# A minibinder for a phage NlpC/P60 endopeptidase

The binder covers a surface made of short strands, flanked on one side by the target's N-terminal segment and on the other by a loop near its C-terminus. The target is an NlpC/P60 domain endopeptidase from an uncultured Caudovirales phage, and the binder has 76 residues. All structures and changes in binding described here are computed predictions, unconfirmed by measurement.

Target sequence: MEVSEIPAWCEAFIGLPYEPGGKTRDGLDCWGLFNLVWSEQFGRPLPDYDGIMWRKGASPAEVSAGASTYCSRFAIIPDGEERVGDAIMFRMRGHPFHVAMVIAPGWMLHVEEKTDSCVARYRSIHWETRIVNFYRYE

Starting binder: MRKEELLKILSEFEKYFPSDAIKEFKKAVEEGKVELTREILIEIEKAMFRALSRAYKEKGPKALKDVNVDLSPYVR

Computed backbone of the complex, before any changes:
């Protein structure tokens, strides 16, 4: 049995290092990776992200406001109607918000401080209960 | 979570990770050699996704056939 639904292009975005506020292959944060895929794979640069969510000393309210402002550019997608390229927003102990990209039904691409970028399932015992919304940039 | 529910989650891994390691771990659970908990399943999921990601990066979309993961730390 193969993981046949994960697109081959994902291989170019696996194993990339984490960096707060990072936007390049030399270091990415969660939104940086999302935007990199849109620019390089989908050929559609997304609006610049100002990085307020990752600013040292930002309050929970500032992080939440920055995420809400950026996500206001996206349509909210009902759970189960998500598709490749959609963002998944996760709550991590209430704060801060973490973002991943849908790459196949049940599969995501993301990066966090603990590991390099990787594929994982958002339909999993750890991640599924943390899903806040799916978002689509149209 | 009930043991039956945890075992169903473990069986779903075989869809994505047709590795002998998962089959042997599942057998160990059934034989009572492992007390299967939600926390252990989370750790196994993390290990499997890391192993898959490494294999995918090295070998591309067909890497699932070659995924190797060590689940022995959870068998006691």
């Amino acid at each position: 049995m193969e993981v046949s639904e994960i697109p081959a292009w994902c291989e170019a975005f696996i194993g990339l290092p984490y960096e707060p506020g990072g936007k390049t292959r030399d270091g990415l944060d969660c939104w940086g990776l999302f935007n990199l895929v849109w620019s390089e794979q989908f050929g559609r640069p997304l609006p610049d992200y100002d990085g307020i969510m990752w600013r040292k000393g930002a309050s929970p309210a500032e992080v939440s406001a920055g995420a809400s402002t950026y996500c206001s550019r996206f349509a909210i997608i009902p759970d189960g109607e998500e598709r490749v390229g959609d963002a998944i927003m996760f709550r991590m102990r209430g704060h801060p918000f973490h973002v991943a990209m849908v790459i196949a039904p049940g599969w995501m691409l993301h990066v966090e401080e603990k590991t390099d970028s990787c594929v994982a399932r958002y339909r999993s015992i750890h991640w599924e209960t943390r899903i806040v919304n799916f978002y689509r940039y149209e | 979570m009930r043991k039956e529910e945890l075992l169903k989650i473990l069986s779903e891994f075989e869809k994505y990770f047709p590795s002998d390691a998962i089959k042997e771990f599942k057998k160990a659970v059934e034989e009572g050699k492992v007390e299967l908990t939600r926390e252990i399943l989370i750790e196994i999921e993390k290990a499997m996704f890391r192993a898959l990601s490494r294999a995918y990066k090295e070998k591309g979309p067909k890497a699932l056939k070659d995924v190797n993961v060590d689940l022995s730390p959870y068998v006691r």

The binder's third helix runs from the target's Ser124–His126 loop, across the strands bearing Trp107 and Cys118–Arg121, to Val3, Ile6 and Ile14. Each round edits the best design so far and is compared with it. Edited residues always belong to the binder.

## The third helix and the central strands

Round 1 puts alanine in place of Tyr16, aspartate in place of Glu45 and glutamate in place of Ser53. Tyr16 rests on target Trp107 and Arg121. Glu45 lies against target Ser124 and Ile125, hydrogen bonding to the Ile125 backbone, while Ser53 touches target Cys118 and bonds to the Val119 backbone. With these edits, the complex is predicted to form far less readily. No reliable pose emerges. Both backbone bonds may suffer, since aspartate has less reach and glutamate is much bulkier than serine.

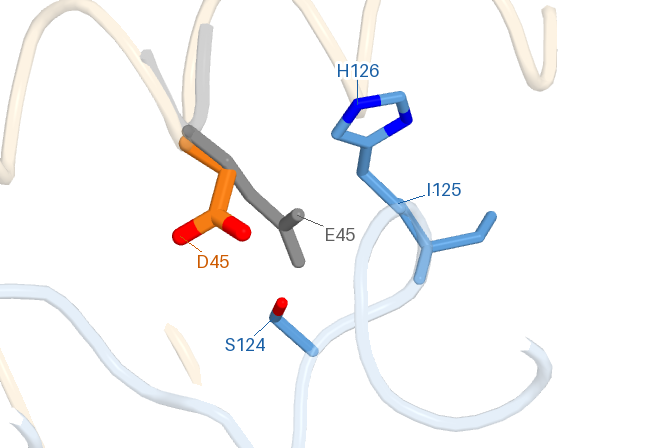
Aspartate in place of Glu45, overlaid on the earlier pose near target Ser124, Ile125 and His126, with the old side chain gray, the new one orange and the target's residues blue. Throughout, dashed lines are the polar contacts of just the one model drawn; a bond that most other predictions lack is treated as absent in the text.

Round 2 again has aspartate in place of Glu45, at the target loop, now with isoleucine in place of Leu52, which contacts target Val3, Trp107 and Val119. The change greatly decreases predicted affinity, and the binder cannot be placed with confidence. Isoleucine branches closer to the backbone and may fit that hydrophobic patch poorly, though the aspartate alone could be responsible.

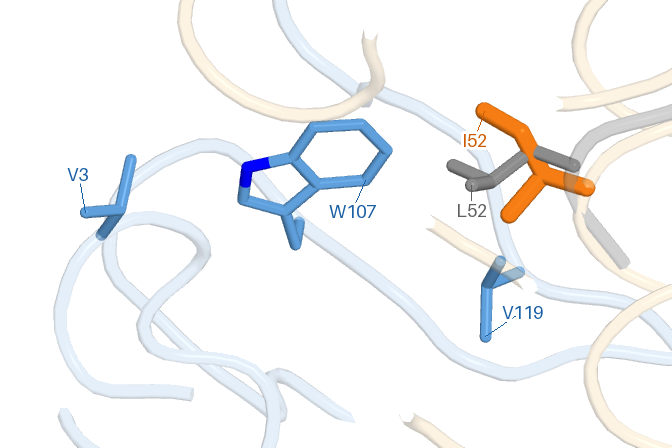
Isoleucine in place of Leu52, with target Val3, Trp107 and Val119.

Round 3 puts glutamate in place of Arg38, which touches target Ile125 and hydrogen bonds to its backbone, and leucine in place of Phe49, which lies over target Trp107, Ala120 and Arg121. Against the best design so far, this lowers predicted affinity. Glu38 keeps the touch without the bond, and Leu49 reaches only Ala120. Binder Glu45 leaves Ile125 for a salt bridge with Arg121. New contacts from binder Glu5 and Lys15 apparently cannot offset the thinner coverage of strands and loop.

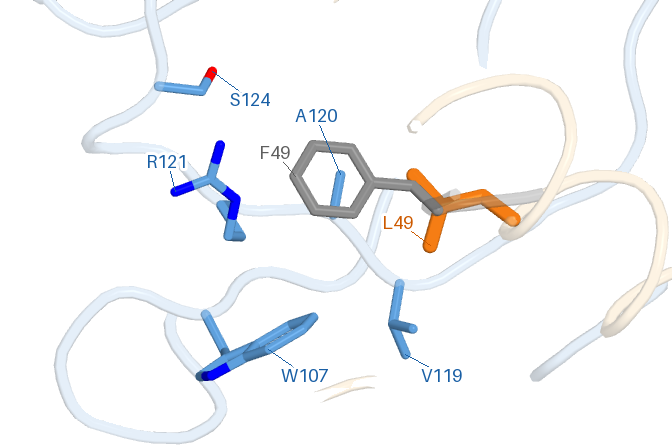
Leucine in place of Phe49, with target Trp107, Val119, Ala120, Arg121 and Ser124.

Round 4 brings tyrosine in place of Leu41, which grazes target Ile125, and alanine in place of both Glu45 and Phe49, which cover the loop and strands. The predicted binding outlook is strongly negative, and the pose is unresolved. The alanines probably remove too much contact surface, along with a backbone bond.

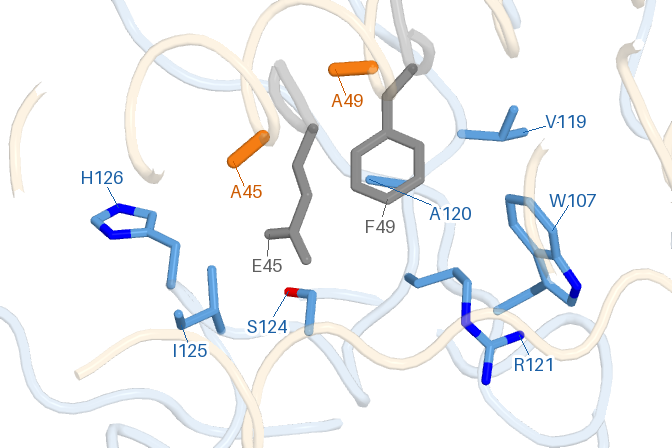
Alanine in place of Phe49 and Glu45, overlaid on the earlier pose near target Trp107, Val119–Arg121 and Ser124–His126.

Round 5 has lysine in place of Leu6, which has no stable target contact, and isoleucine in place of Glu45, the partner of the Ile125 backbone. Modelled binding deteriorates. The binder adopts another pose, with Ile45 brushing target Ile14 and Lys6 making no steady contact. Isoleucine's side chain cannot hydrogen bond, which may release the helix from the loop.

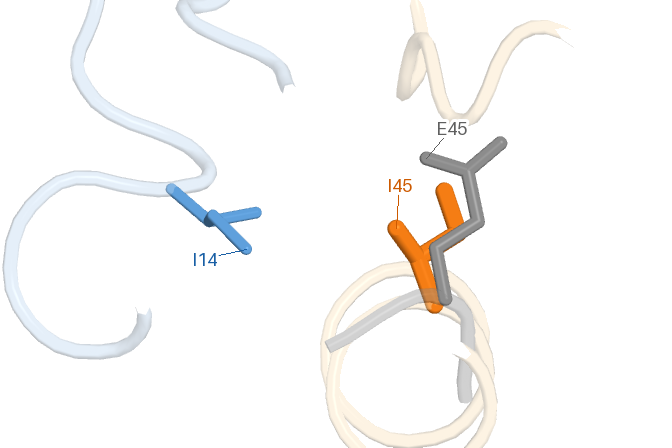
Isoleucine in place of Glu45 near target Ile14, with the old binder overlaid on the new pose.

Round 6 puts leucine in place of Phe49 and threonine in place of Ser53, both facing the strands, and glutamate in place of Tyr56, which leans on target Ile6 and Ile14. The complex is expected to form far less readily, and no dependable pose is found. A carboxylate would suit the two isoleucines poorly, and threonine's extra methyl may crowd the strand.

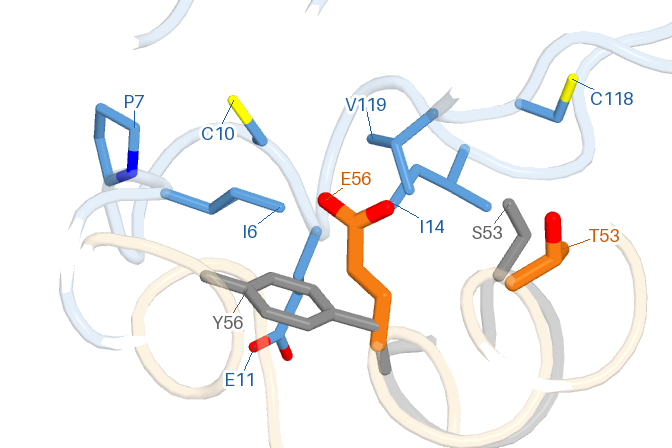
Glutamate in place of Tyr56 and threonine in place of Ser53, overlaid on the earlier pose near target Ile6, Ile14, Cys118 and Val119.

## The flanks of the interface

Round 7 combines alanine in place of Glu45, at the target loop, with arginine in place of Lys62, which grazes target Glu2, and leucine in place of Lys65, which has no lasting contact. These edits decrease computed affinity. The pose changes, with Ala45 just reaching target Ile14 and neither Arg62 nor Leu65 engaged. The resemblance to round 5 suggests that Glu45 helps position the helix.

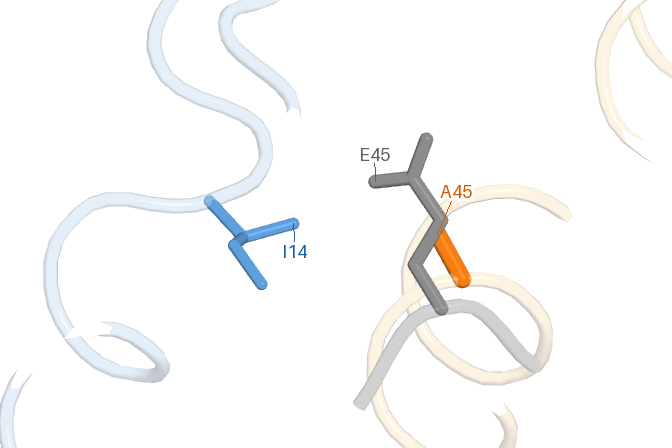
Alanine in place of Glu45 near target Ile14, with the old binder overlaid on the new pose.

Round 8 puts valine in place of Leu6 and arginine in place of Lys15, neither steadily touching the target, and proline in place of Arg38, which bonds to the Ile125 backbone. Predicted affinity stays near baseline, and the edits are not kept. Arg15 meets target Met1 and forms a salt bridge with Glu2, while Val6 and Pro38 have no stable contacts. The gain may balance the loss, or both may matter little.

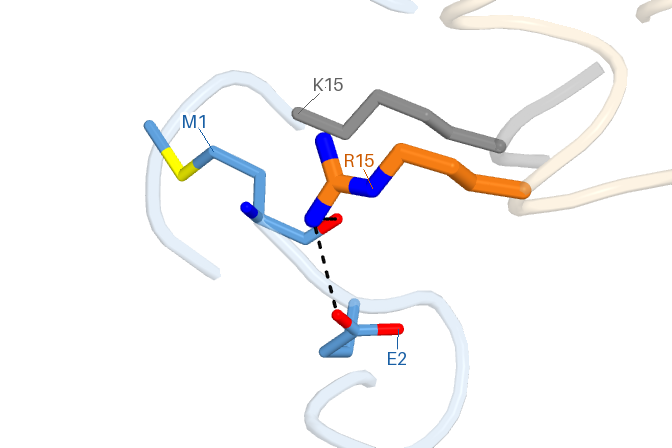
Arginine in place of Lys15, with target Met1 and Glu2.

## Along the helix face

Round 9 has glutamate in place of Leu52, on the target's Val3–Trp107–Val119 patch, and alanine in place of Ser53, which bonds to the Val119 backbone. The outlook for binding is predicted to be very poor, with no trustworthy pose. Burying a charge and removing a hydroxyl could each be costly.

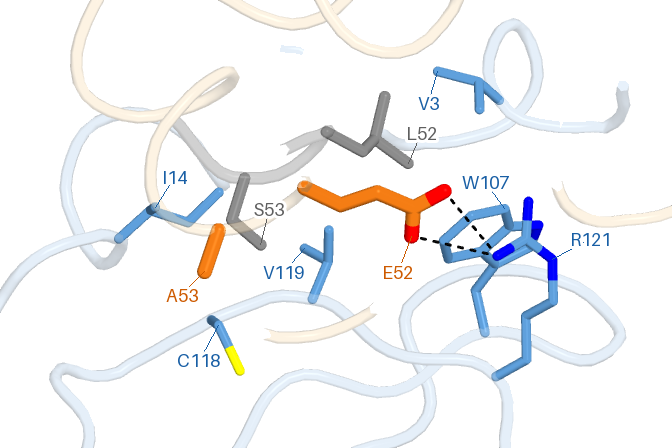
Glutamate in place of Leu52 and alanine in place of Ser53, with target Val3, Trp107, Cys118 and Val119.

Round 10 puts glutamate in place of Ile42, which touches target Ile125 and His126, and methionine in place of Leu64, which touches target Val3. Modelled binding holds about steady, and neither edit is kept. Glu42 retains both contacts, perhaps because its charge can stay in solvent. Met64 leaves Val3 and binder Pro61 leaves target Ala8, at little apparent cost.

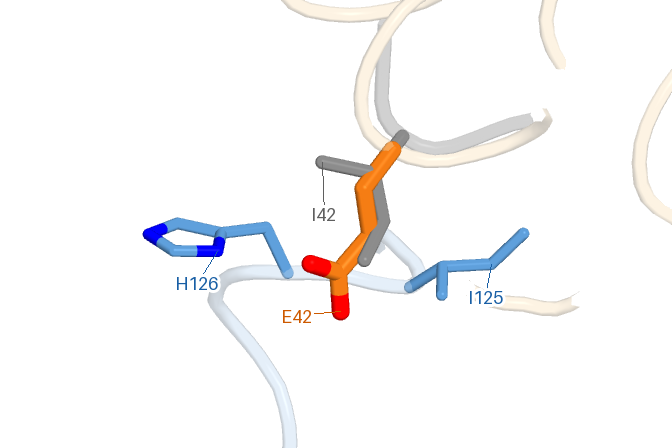
Glutamate in place of Ile42, with target Ile125 and His126.

Round 11 has leucine in place of both Glu45, at the target loop, and Lys57, which lies against target Ile14. The complex is predicted to form much less readily, and its arrangement is uncertain. Like the other replacements for Glu45, leucine probably cannot preserve the backbone bond, though the edit at 57 may contribute.

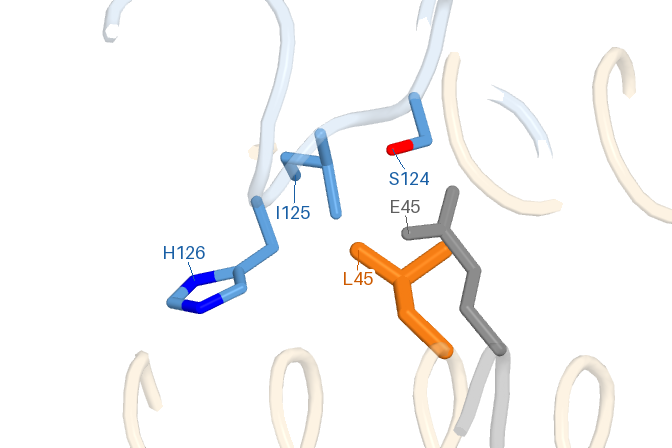
Leucine in place of Glu45, overlaid on the earlier pose near target Ser124, Ile125 and His126.

Round 12 puts phenylalanine in place of Tyr56, beside target Ile6 and Ile14, and glutamine in place of Asn68, which has no steady contact. The change increases predicted affinity, and both edits are carried forward. Phe56 keeps both isoleucines and adds target Cys10 and Glu11, although binder Leu52 loses Val119. Gln68 remains unengaged. Without its hydroxyl, the ring may settle more fully into this largely nonpolar site.

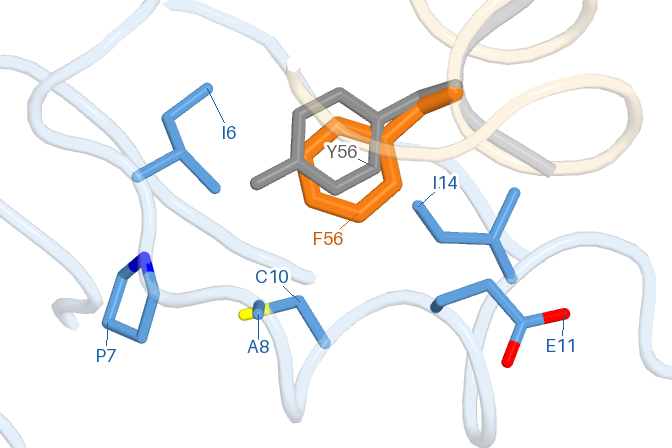
Phenylalanine in place of Tyr56, with target Ile6, Cys10, Glu11 and Ile14.

## The Arg121 strand and the binder's tail

Round 13 puts histidine in place of Phe49, now touching target Trp107, Ala120, Arg121 and Ser124. It adds phenylalanine in place of Lys65 and arginine in place of Ser72, both without stable contacts. Relative to the best design so far, predicted affinity rises greatly, and all three edits are kept.

His49 touches Ala120 and Arg121 and hydrogen bonds to the Arg121 backbone. Arg72 stretches along target Arg123–Ile125 and forms a salt bridge with Glu128, while Phe65 grazes Val3. Binder Val69 and Val75 reach Arg121 and Ile125 respectively, as Tyr16 lets go of the strands and Leu52 of Val3. The new backbone bond and the engaged tail plausibly share the credit.

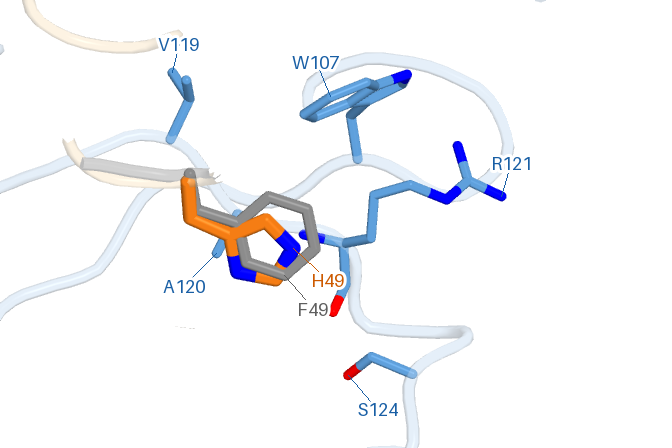
Histidine in place of Phe49, with target Trp107, Val119, Ala120, Arg121 and Ser124.

Round 14 has leucine in place of Ile42, beside target Ile125 and His126, and aspartate in place of His49, which bonds to the Arg121 backbone. The computed binding outlook is negative. Leu42 keeps its contacts, but Asp49 touches only Ala120, and binder Ser53 loses Cys118. Binder Glu45 and Arg72 gain backbone bonds to the target loop, yet losing the ring and its bond seems to matter more.

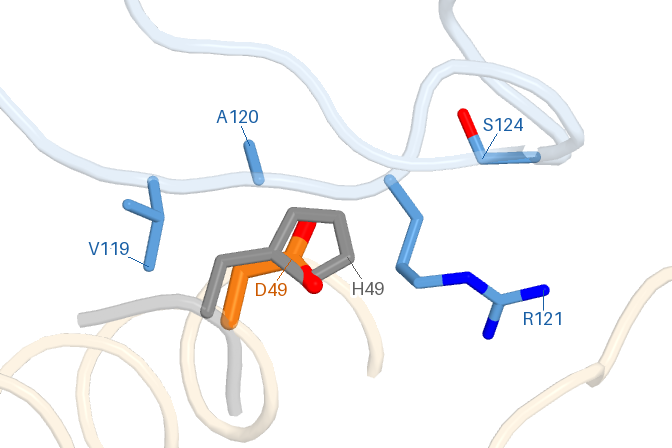
Aspartate in place of His49, with target Val119, Ala120, Arg121 and Ser124.

Round 15 puts glutamate in place of Leu64, on target Val3, and alanine in place of Val75, on target Ile125. Predicted binding deteriorates sharply. Neither new residue holds a contact. Binder Glu45 loses Ile125 and Val69 loses Arg121, though Ile9 and Tyr16 gain contacts. Since losing the Val3 contact costs little in round 10, the new charge or a loosened tail is the likelier cause.

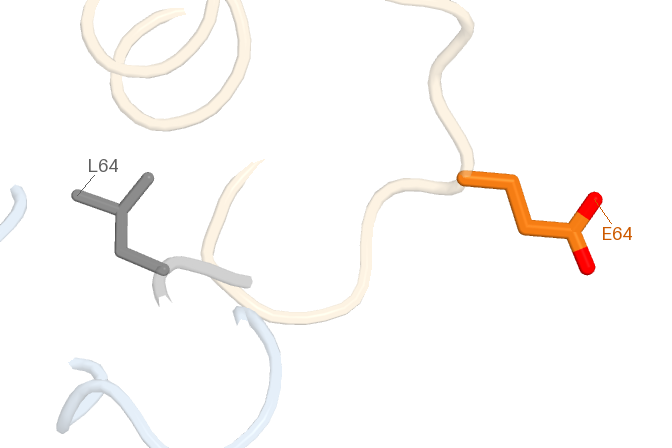
Glutamate in place of Leu64, with the old binder overlaid on the new pose and no target residue close enough to draw.

## The start of the third helix and the tail

Round 16 has leucine in place of Val34 and glutamate in place of Ile40, neither in steady contact with the target. The complex is expected to form more readily, and both edits are carried forward. The new residues also stay clear of the target, and binder Arg72 comes near the like-charged target Arg121. The contacts do not explain this gain.

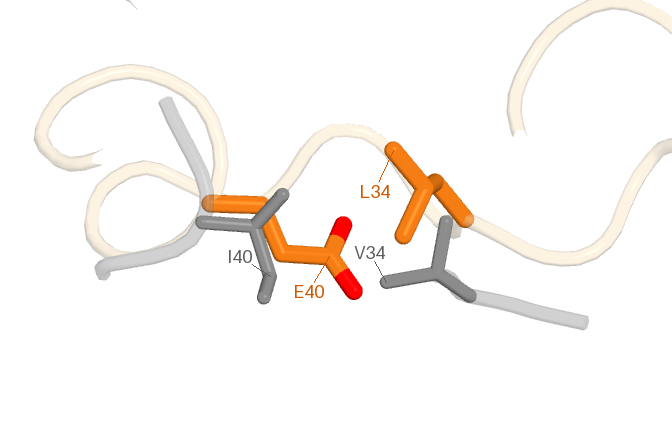
Leucine in place of Val34 and glutamate in place of Ile40, with no target residue close enough to draw.

Round 17 puts methionine in place of both Val69, which rests on target Trp107 and Arg121, and Leu71, which grazes target Ile125. The change decreases modelled affinity. Met71 contacts Ile125 more fully, but Met69 only brushes Arg121. Among other shifts, binder Lys57 gains a salt bridge with target Glu11 and Lys46 leaves His126. Compact valine may seat the tail better than flexible methionine.

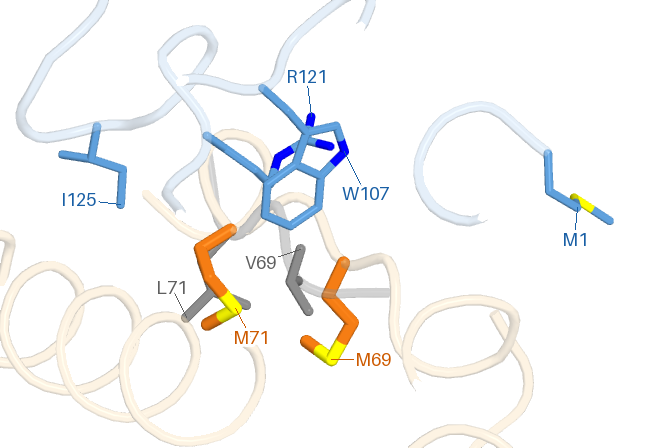
Methionine in place of Val69 and Leu71, with target Met1, Trp107, Arg121 and Ile125.

Round 18 has phenylalanine in place of Leu71, at the edge of target Ile125, and serine in place of Arg72, which spans target Arg123–Ile125 and pairs with Glu128. Predicted affinity falls far below that of the best design so far. Phe71 rests against Ile125, but Ser72 has no stable contact, the pose shifts and binder Val69 loses Trp107. Losing the arginine is the likely cause, though added bulk at 71 may also hurt.

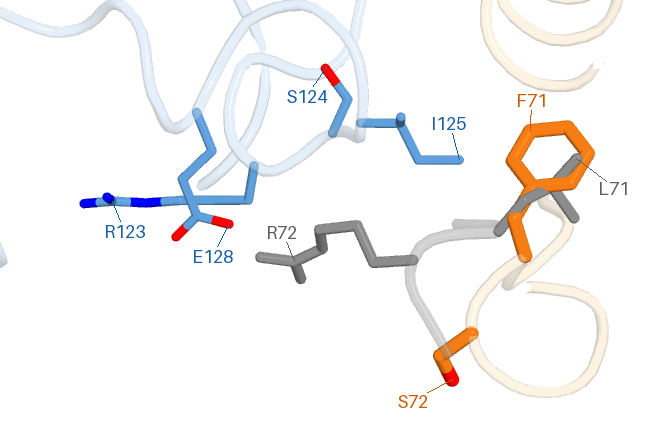
Serine in place of Arg72 and phenylalanine in place of Leu71, with target Arg123, Ser124, Ile125 and Glu128.

## The resulting complex

The best design overall comes from round 16. It carries Leu34, Glu40, His49, Phe56, Phe65, Gln68 and Arg72, has a confidently modelled interface, and is predicted to bind far better than the starting design.

Final binder: MRKEELLKILSEFEKYFPSDAIKEFKKAVEEGKLELTREELIEIEKAMHRALSRAFKEKGPKALFDVQVDLRPYVR

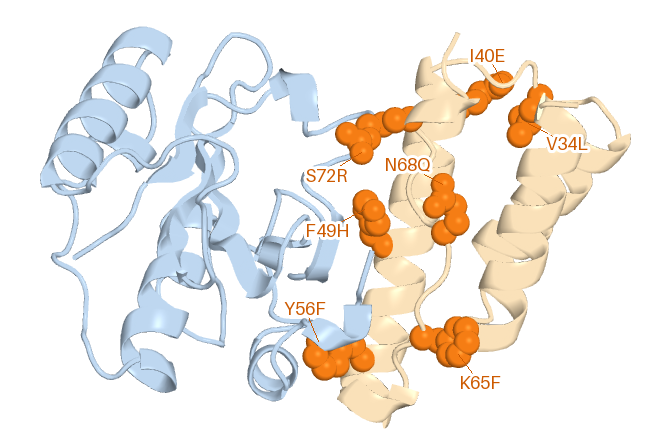
The whole final complex, with the target pale blue, the binder pale orange and side chains that differ from the start as orange spheres.

## What this target wants from a binder

Every round combines edits, so preferences at single positions are inferences. The predictions favor a helix that hydrogen bonds to the target's exposed backbone: Glu45 to Ile125, His49 to Arg121 and the small Ser53 to Val119. Alongside these, they favor Leu52 against target Val3 and Trp107, and a nonpolar ring, Phe56, by target Ile6 and Ile14.

In the binder's tail, they favor a long, positive Arg72 reaching target Glu128, with compact hydrophobic Val69 and Val75 against the strands and loop. Binder positions 38 and 42 appear more tolerant.

The predictions argue against shortening Glu45 or making it nonpolar, replacing Ser53, and putting leucine, alanine or aspartate at 49. They also disfavor designs with acidic residues at the hydrophobic positions 52, 56 and 64, or with the side chains at 72 and 75 trimmed back.